Designing a minibinder against a bacterial YdhG-like protein

The binder covered a surface of a bacterial YdhG-like domain-containing protein where strands and neighboring loops presented aromatic and aliphatic side chains among several lysines. Such a surface offers both nonpolar packing and charge pairing.

Target sequence: MSGKTTKKTAARKTTANEKTATVAKKPAARRVAKKAAKPSKAAARSSDPMSASERIDQKIASLGDWRGERLAEIRKLIHEVDPEVVEDWKWMGTPVWSHDGMYVLANPFKGKVKMTFFHGAQLPDPKKLFNADLKGGKWRAIDLREGDKLDTTALKALLRAAVDYNTTHSVPKSKGSRA

Starting binder, 64 residues: NDYGLTPEQQALLDRVLARLDPEARADVYTGLHQYAEAAKDGEAEFEDFEAWLRRDYPHAFEGQ

Computed backbone of the complex, before any changes:
Amino acid sequence: MSGKTTKKTAARKTTANEKTATVAKKPAARRVAKKAAKPSKAAARSSDPMSASERIDQKIASLGDWRGERLAEIRKLIHEVDPEVVEDWKWMGTPVWSHDGMYVLANPFKGKVKMTFFHGAQLPDPKKLFNADLKGGKWRAIDLREGDKLDTTALKALLRAAVDYNTTHSVPKSKGSRA
Amino acid sequence: NDYGLTPEQQALLDRVLARLDPEARADVYTGLHQYAEAAKDGEAEFEDFEAWLRRDYPHAFEGQ
């Protein structure tokens, strides 16, 4: 149980992944190659609604502590495992990741960051990463507290299993499975 | 009730659920699990409960 004192100092908020688009350099002159389609539609008030990914960026940045760093790490691992993942912003501000349906969400709470796997009870978890919500018939969760070590190899395997589960059990379309 | 809702919140939820199809109801229950977890830690507020339902299921409030 050593090693718990190695990184609780989330002093750097580096959520800054450039929102992709063109470097908002405004001058616009330069090589705006990226098709800077800067869509200034003033219809709605004066600003477009933020995308789910932008809202997740903002949530991570706003935490300002170890939970923000942990969320950023989780998000990065999800994208490494599933480059086609769809990010969403649901309910009262919950980051959700989907591929053929929702498969995991992650929320910061007081004293913990919790990942909830929508089909966790159906996933193989040989390294016993699930440590919360262990009695339900569908969901399983991983509660991460400050200083907890994250076995990233095992977590990526679990995330891959969650994506694979959805791909083979997509409800609406395969419901008629061939008969 | 497993979600810790007040009687007023429960009544609102019941009215919303009554106007939703089964898939939307399942989505509401997923959000309820997140709400209940946040509320246990003091990070969810009652004002957000109705605002959330109005935002995500506006058709359930058509008698506005």

The binder's second helix supplied most of the starting contacts, helped by the following loop and the third helix. All structures and outcomes were computed rather than measured, so each statement about binding is a prediction. Each design was made from the best one so far, called the current lead, which at first was the starting binder.

1. Q34E/Y35R/A38M changed the binder's second helix, where Gln34 lay against target Leu105 and hydrogen-bonded to Asn107, Tyr35 met target Met92, and Ala38 met target Phe109. Our calculations indicated that these mutations disfavored complex formation. The binder could not be placed reliably, leaving its new contacts unknown. Methionine may have crowded Phe109, but no single mutation could be blamed.

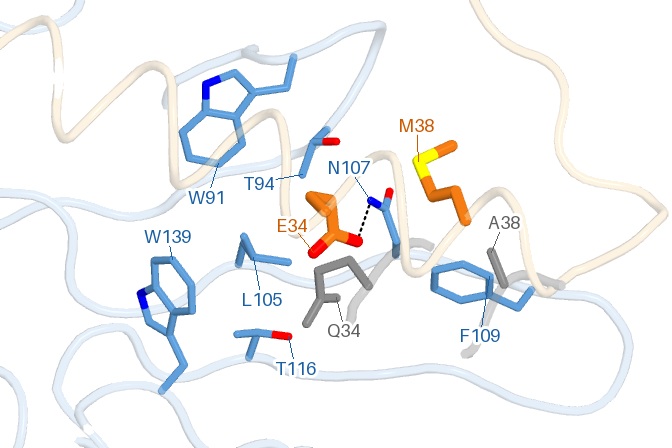
Q34E/A38M near target Leu105, Asn107 and Phe109, with old side chains in gray, new ones in orange and target residues in blue. Only one of the repeated predictions is pictured each time, with dashes for its possible hydrogen bonds; the text goes by what most predictions agree on, which may be fewer bonds.

2. R55V replaced a third-helix arginine that hydrogen-bonded to the backbone of target Trp91. With this mutation, binding was predicted to be essentially untouched, and the current lead was kept. Valine made no lasting contact, suggesting that the hydrogen bond was dispensable.

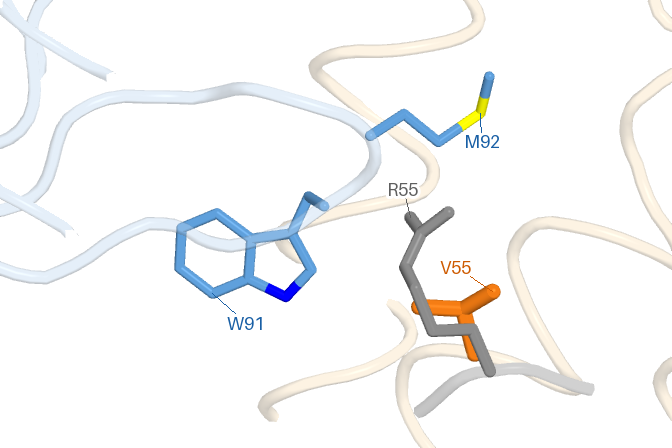
R55V beside target Trp91 and Met92.

3. Y35M exchanged the second-helix tyrosine resting on target Met92 for a flexible, nonpolar side chain. Predicted affinity stayed near that of the current lead, and the mutation was not carried forward. Methionine also rested on Met92, so this contact apparently did not require a ring.

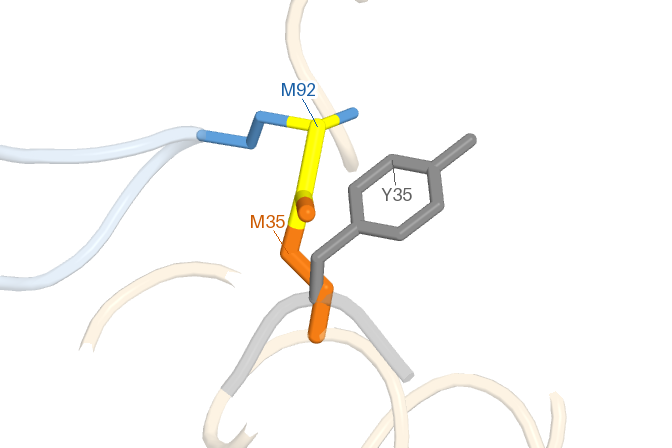
Y35M beside target Met92, with the old binder laid onto the new pose.

4. E43K reversed a charge in the binder's loop. Glu43 had formed a salt bridge with target Arg67, touched target Phe109 and Lys110, and hydrogen-bonded to the Lys110 backbone. Following the mutation, modeled binding was about the same, and the current lead stayed. Lysine held none of these contacts, and the binder shifted. Exposed polar interactions compete with water, which may explain why losing them cost so little.

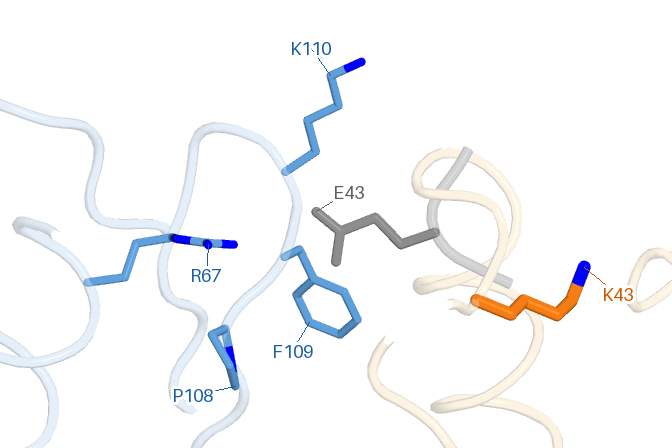
E43K near target Arg67, Phe109 and Lys110.

5. D27S/Q34G/D48K altered two binder helices. In the second, Asp27 formed a salt bridge with target Lys90 and a backbone hydrogen bond with Trp91, while Gln34 met target Leu105 and Asn107. Asp48, in the third, had no regular partner. Our calculations indicated that the combination disfavored complex formation. No dependable pose emerged. Lost polar contacts or a helix loosened by glycine were plausible causes.

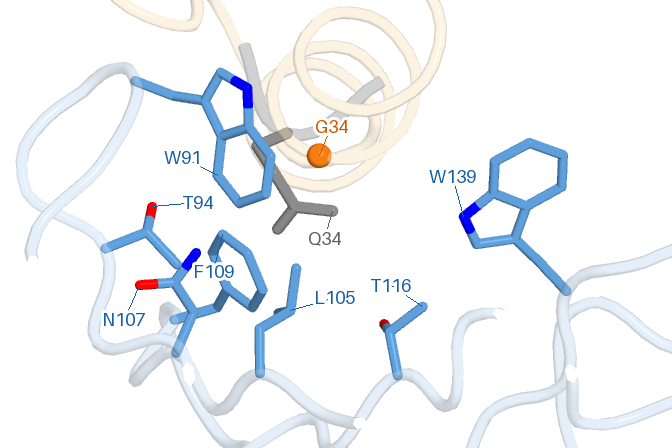
Q34G among target Trp91, Leu105 and Asn107.

6. T30I made a second-helix position more hydrophobic where threonine sat against target Trp91, Phe118 and Trp139. Binding would probably be little affected by this mutation, so it was not adopted. Isoleucine met the same aromatic residues, suggesting that extra nonpolar bulk alone offered little here.

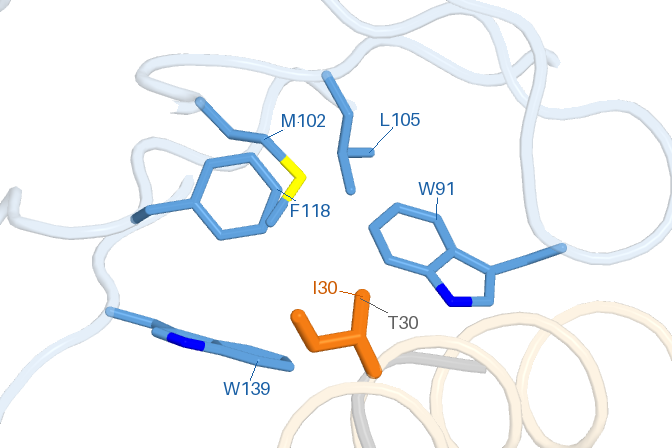
T30I near target Trp91, Phe118 and Trp139, with the old binder laid onto the new pose.

7. R55K kept the positive charge at the third-helix position that hydrogen-bonded to the backbone of target Trp91. Computed affinity was roughly retained, leaving the current lead in place. Lysine found no stable partner and the pose shifted. As with valine, the arginine's hydrogen bond appeared expendable.

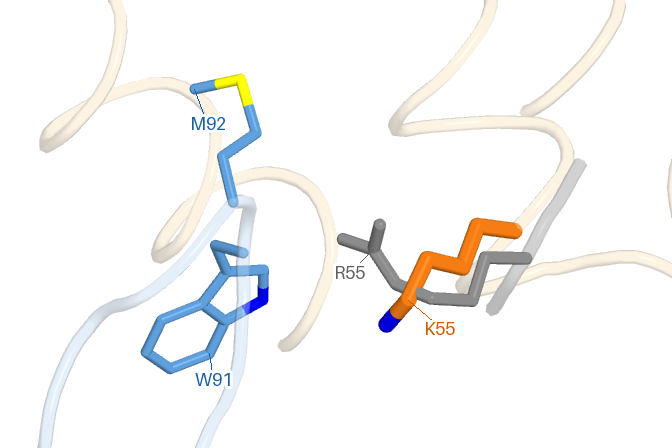
R55K beside target Trp91 and Met92.

8. Y35M/D41W/D56Y replaced binder Tyr35 and Asp41, second-helix residues touching target Met92 and Lys110 respectively, and third-helix Asp56, which hydrogen-bonded to the backbone of target Trp91. Following these mutations, predicted binding was reduced. The modeled complex was too uncertain to interpret. Because Y35M alone had been neutral, suspicion fell on one or both of the aspartate replacements.

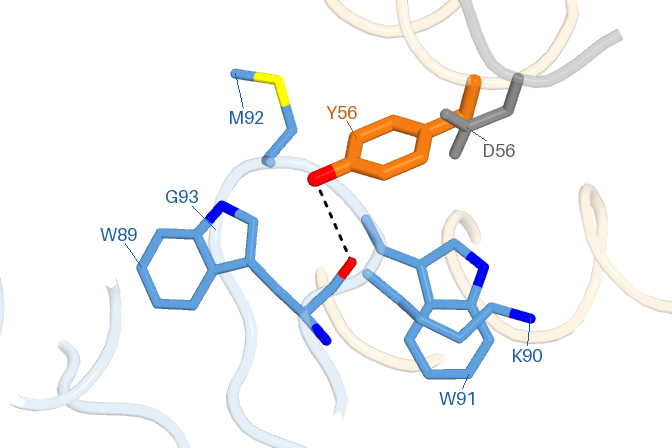
D56Y near target Lys90, Trp91 and Met92.

9. G31D added a charged side chain where a second-helix glycine just grazed target Trp91. Our calculations indicated that this mutation disfavored complex formation. No reliable placement was found. Glycine lets a helix approach a surface closely, so aspartate may have crowded the tryptophan or put a charge in nonpolar surroundings.

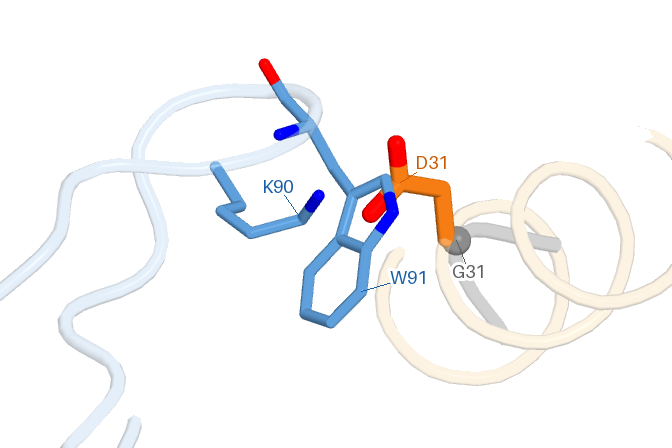
G31D near target Lys90 and Trp91, with the variant laid onto the earlier design's pose.

10. A38V/D41L/D48Y enlarged binder Ala38, against target Phe109, and removed the charges of binder Asp41, against target Lys110, and Asp48, which had no regular contact. With these mutations, binding was expected to be compromised. The new contacts could not be established. Valine is branched near the backbone and suits helices less well than alanine, but its effect was not isolated.

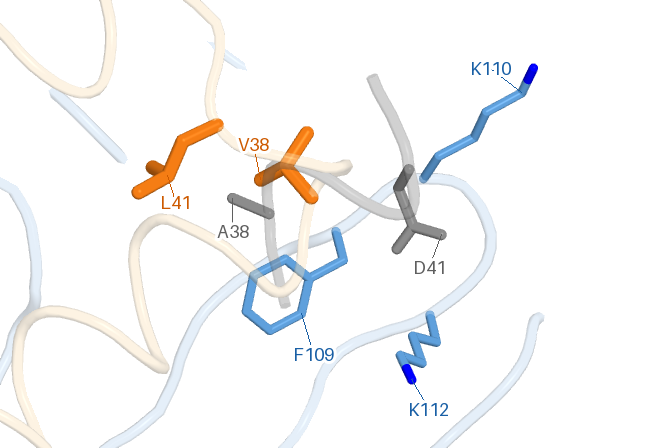
A38V/D41L near target Phe109, Lys110 and Lys112.

11. T30P/Q34E/D41Y ran along the binder's second helix. Thr30 had faced target Trp91, Phe118 and Trp139, Gln34 had met target Leu105 and Asn107, and Asp41 had touched target Lys110. Predicted affinity improved greatly, and this design became the current lead. Pro30 and Glu34 kept their predecessors' partners, while Tyr41 lay against target Lys112 and made a backbone-to-backbone hydrogen bond with Lys110. Elsewhere, binder Phe46 gained contact with target Asn107, binder Glu43 stopped packing against Lys110, and binder Glu37 came near the like charge of target Asp143. Proline rings can stack on aromatics, glutamate may suit a lysine-rich surface, and tyrosine can cover a lysine's hydrocarbon stem. Any of these might have helped, although Q34E had also appeared in the unfavorable first design.

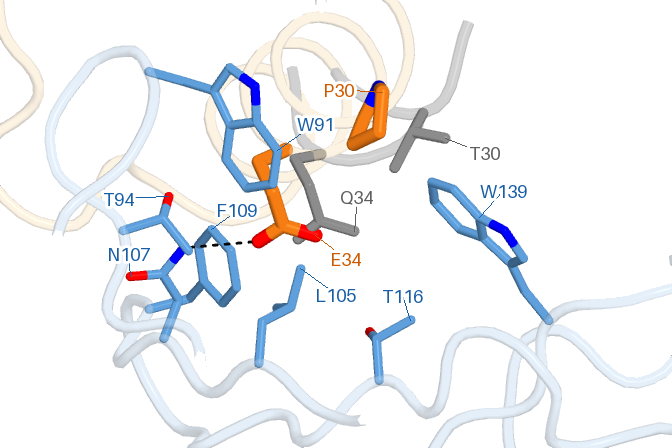
T30P/Q34E near target Trp91, Leu105, Asn107 and Trp139.

12. G31A/Y41P/W52Y changed binder Gly31, which grazed target Trp91 and Met92, third-helix Trp52, which packed against both, and Tyr41, the partner of target Lys110 and Lys112. Following these mutations, modeled binding was sharply reduced relative to the new current lead. No trustworthy pose was obtained. Crowding at position 31, a backbone distorted by proline and a smaller ring at 52 were all possible explanations.

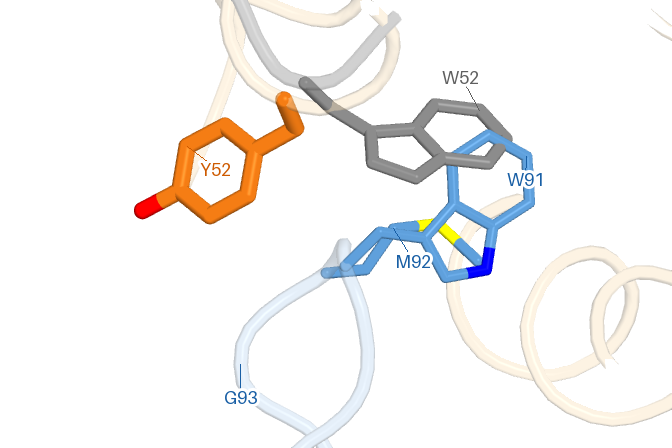
W52Y near target Trp91, Met92 and Gly93.

13. N1M/H33D/W52Y replaced the binder's terminal Asn1, which had no lasting contact, second-helix His33, which leaned on target Trp139, and Trp52, against target Trp91 and Met92. Our calculations indicated that this set strongly disfavored complex formation. The binder's position was again unresolved. Weaker packing against the target's tryptophans seemed plausible, but W52Y was never tested alone.

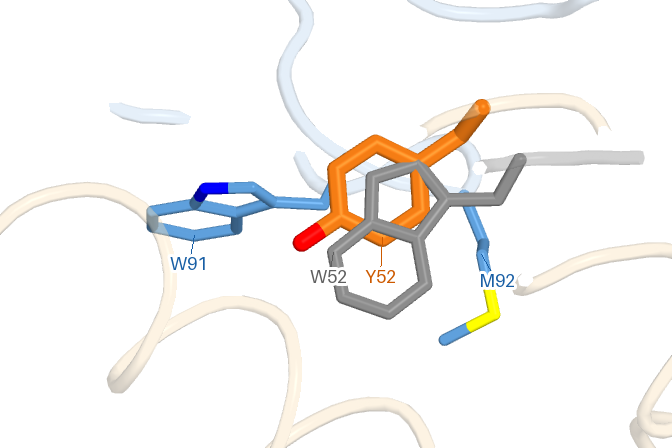
W52Y beside target Trp91 and Met92.

14. D27L/G31S/E45M changed binder Asp27, the partner of target Lys90 and Trp91, along with Gly31, which grazed target Trp91 and Met92, and loop residue Glu45, which grazed Met92. Binding was expected to be severely compromised. Leu27 lost the salt bridge and only brushed Trp91, Ser31 pressed against that ring, and Met45 had no consistent partner. In the shifted pose, binder Tyr41 and Glu43 gained contacts with target Lys110, but binder Phe46 left target Met92 and Asn107, and binder Glu47 lost its backbone hydrogen bond with Met92. The missing charge pair or added bulk at 31 may have displaced the binder.

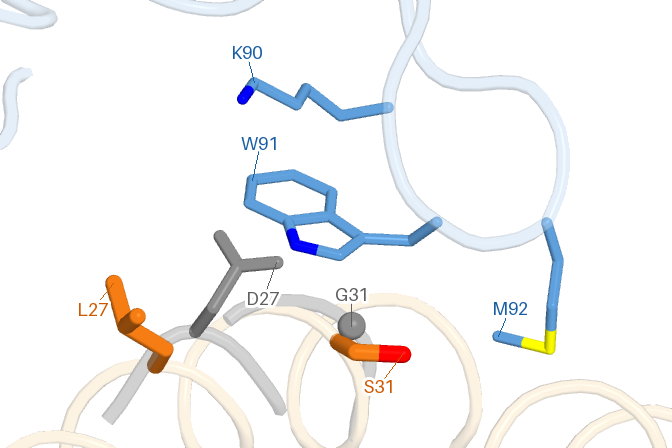
D27L/G31S near target Lys90, Trp91 and Met92.

15. D48E lengthened a third-helix acidic side chain that only brushed target Met92. Predicted affinity improved, and this design became the current lead. Glu48 still made only glancing contact with Met92, although the binder adopted a different pose. The local contacts did not explain the gain. Glutamate's greater preference for helices was one possible contribution.

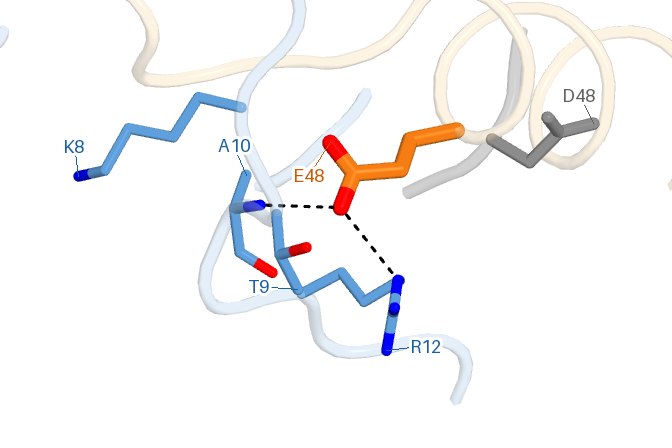
D48E with target Lys8, Thr9, Ala10 and Arg12, the old binder laid onto the new pose.

16. Y35D/Y41A/R55A shortened binder Tyr35 and Arg55, by then in light contact with target Met92 and Trp91 respectively, and Tyr41, which lay against target Phe109, Lys110 and Lys112. Following these mutations, computed binding was greatly reduced. None of the replacements held a contact, and the pose changed. Earlier tolerance at 35 and 55 pointed toward the loss of Tyr41, though those tests had used other substitutions in an earlier lead.

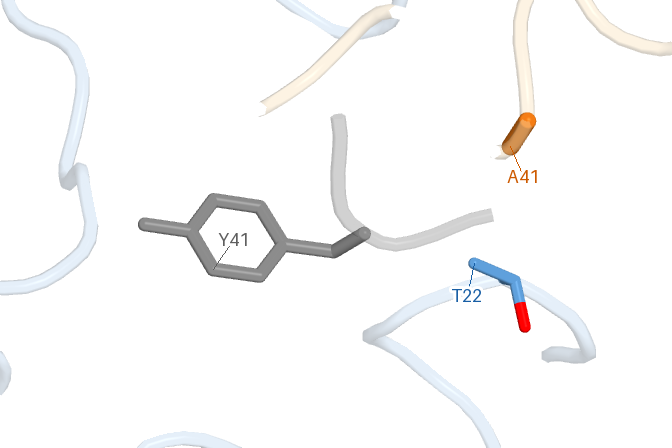
Y41A with target Thr22, the old binder laid onto the new pose.

17. D2N/A39I/A44T changed binder Asp2, near the terminus, and second-helix Ala39, neither in regular contact, plus loop residue Ala44, which brushed target Lys7. Our calculations indicated that these mutations disfavored complex formation. Asn2 and Ile39 remained unengaged, while Thr44 grazed target Met92 in a different pose. These contacts offered no clear explanation.

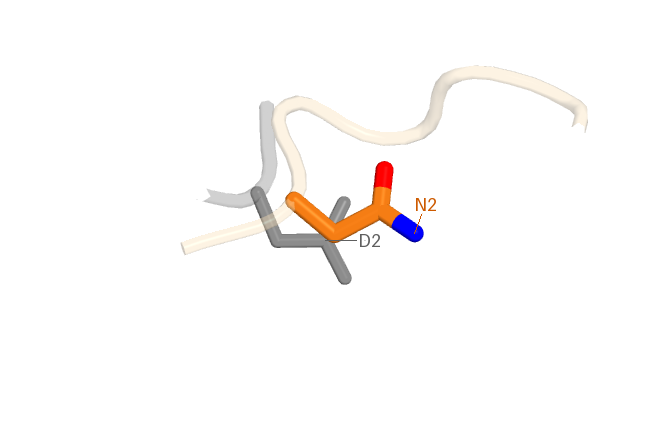
D2N with the old binder laid onto the new pose and no target residue close enough to draw.

The best design overall was design 15, carrying T30P/Q34E/D41Y/D48E. It was predicted to bind far better than the starting binder, and its interface was modeled with confidence.

Final sequence: NDYGLTPEQQALLDRVLARLDPEARADVYPGLHEYAEAAKYGEAEFEEFEAWLRRDYPHAFEGQ

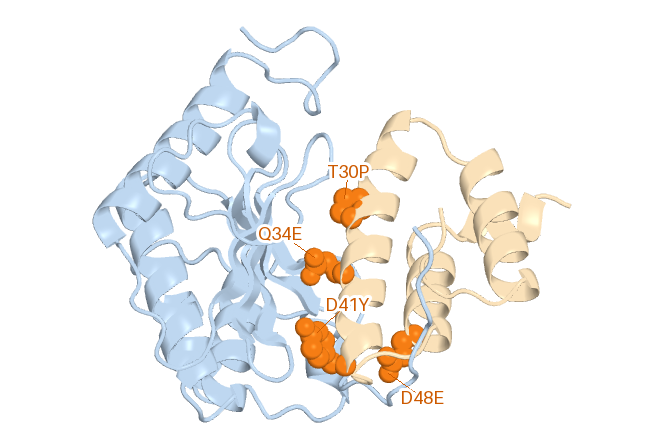
The final complex, with the target in pale blue, the binder in pale orange and the side chains of T30P/Q34E/D41Y/D48E as orange spheres.

The predictions favored a binder whose second helix covered the target's aromatic residues and paired with its lysines. For packing, that meant a compact residue such as Pro30 against target Trp91, Phe118 and Trp139, the His33 ring against target Trp139, a small Ala38 against target Phe109, and an aromatic Tyr41 across target Phe109, Lys110 and Lys112. Acidic binder residues supplied polar contacts: Asp27 with target Lys90, Glu34 with target Asn107, and Glu37, never varied, with target Lys112 and Lys114. On the binder's third helix, aromatic Phe49 and Trp52 covered target Met92 and Trp91 respectively, and glutamate was preferred to aspartate at 48.

Binder positions 35, 43 and 55 tolerated the single mutations tried in the starting design. The clearest predicted warning was against replacing Gly31, where aspartate alone was unfavorable. The predictions also discouraged enlarging Ala38 or giving up Asp27, His33, Tyr41 or Trp52, although that evidence came only from combined mutations.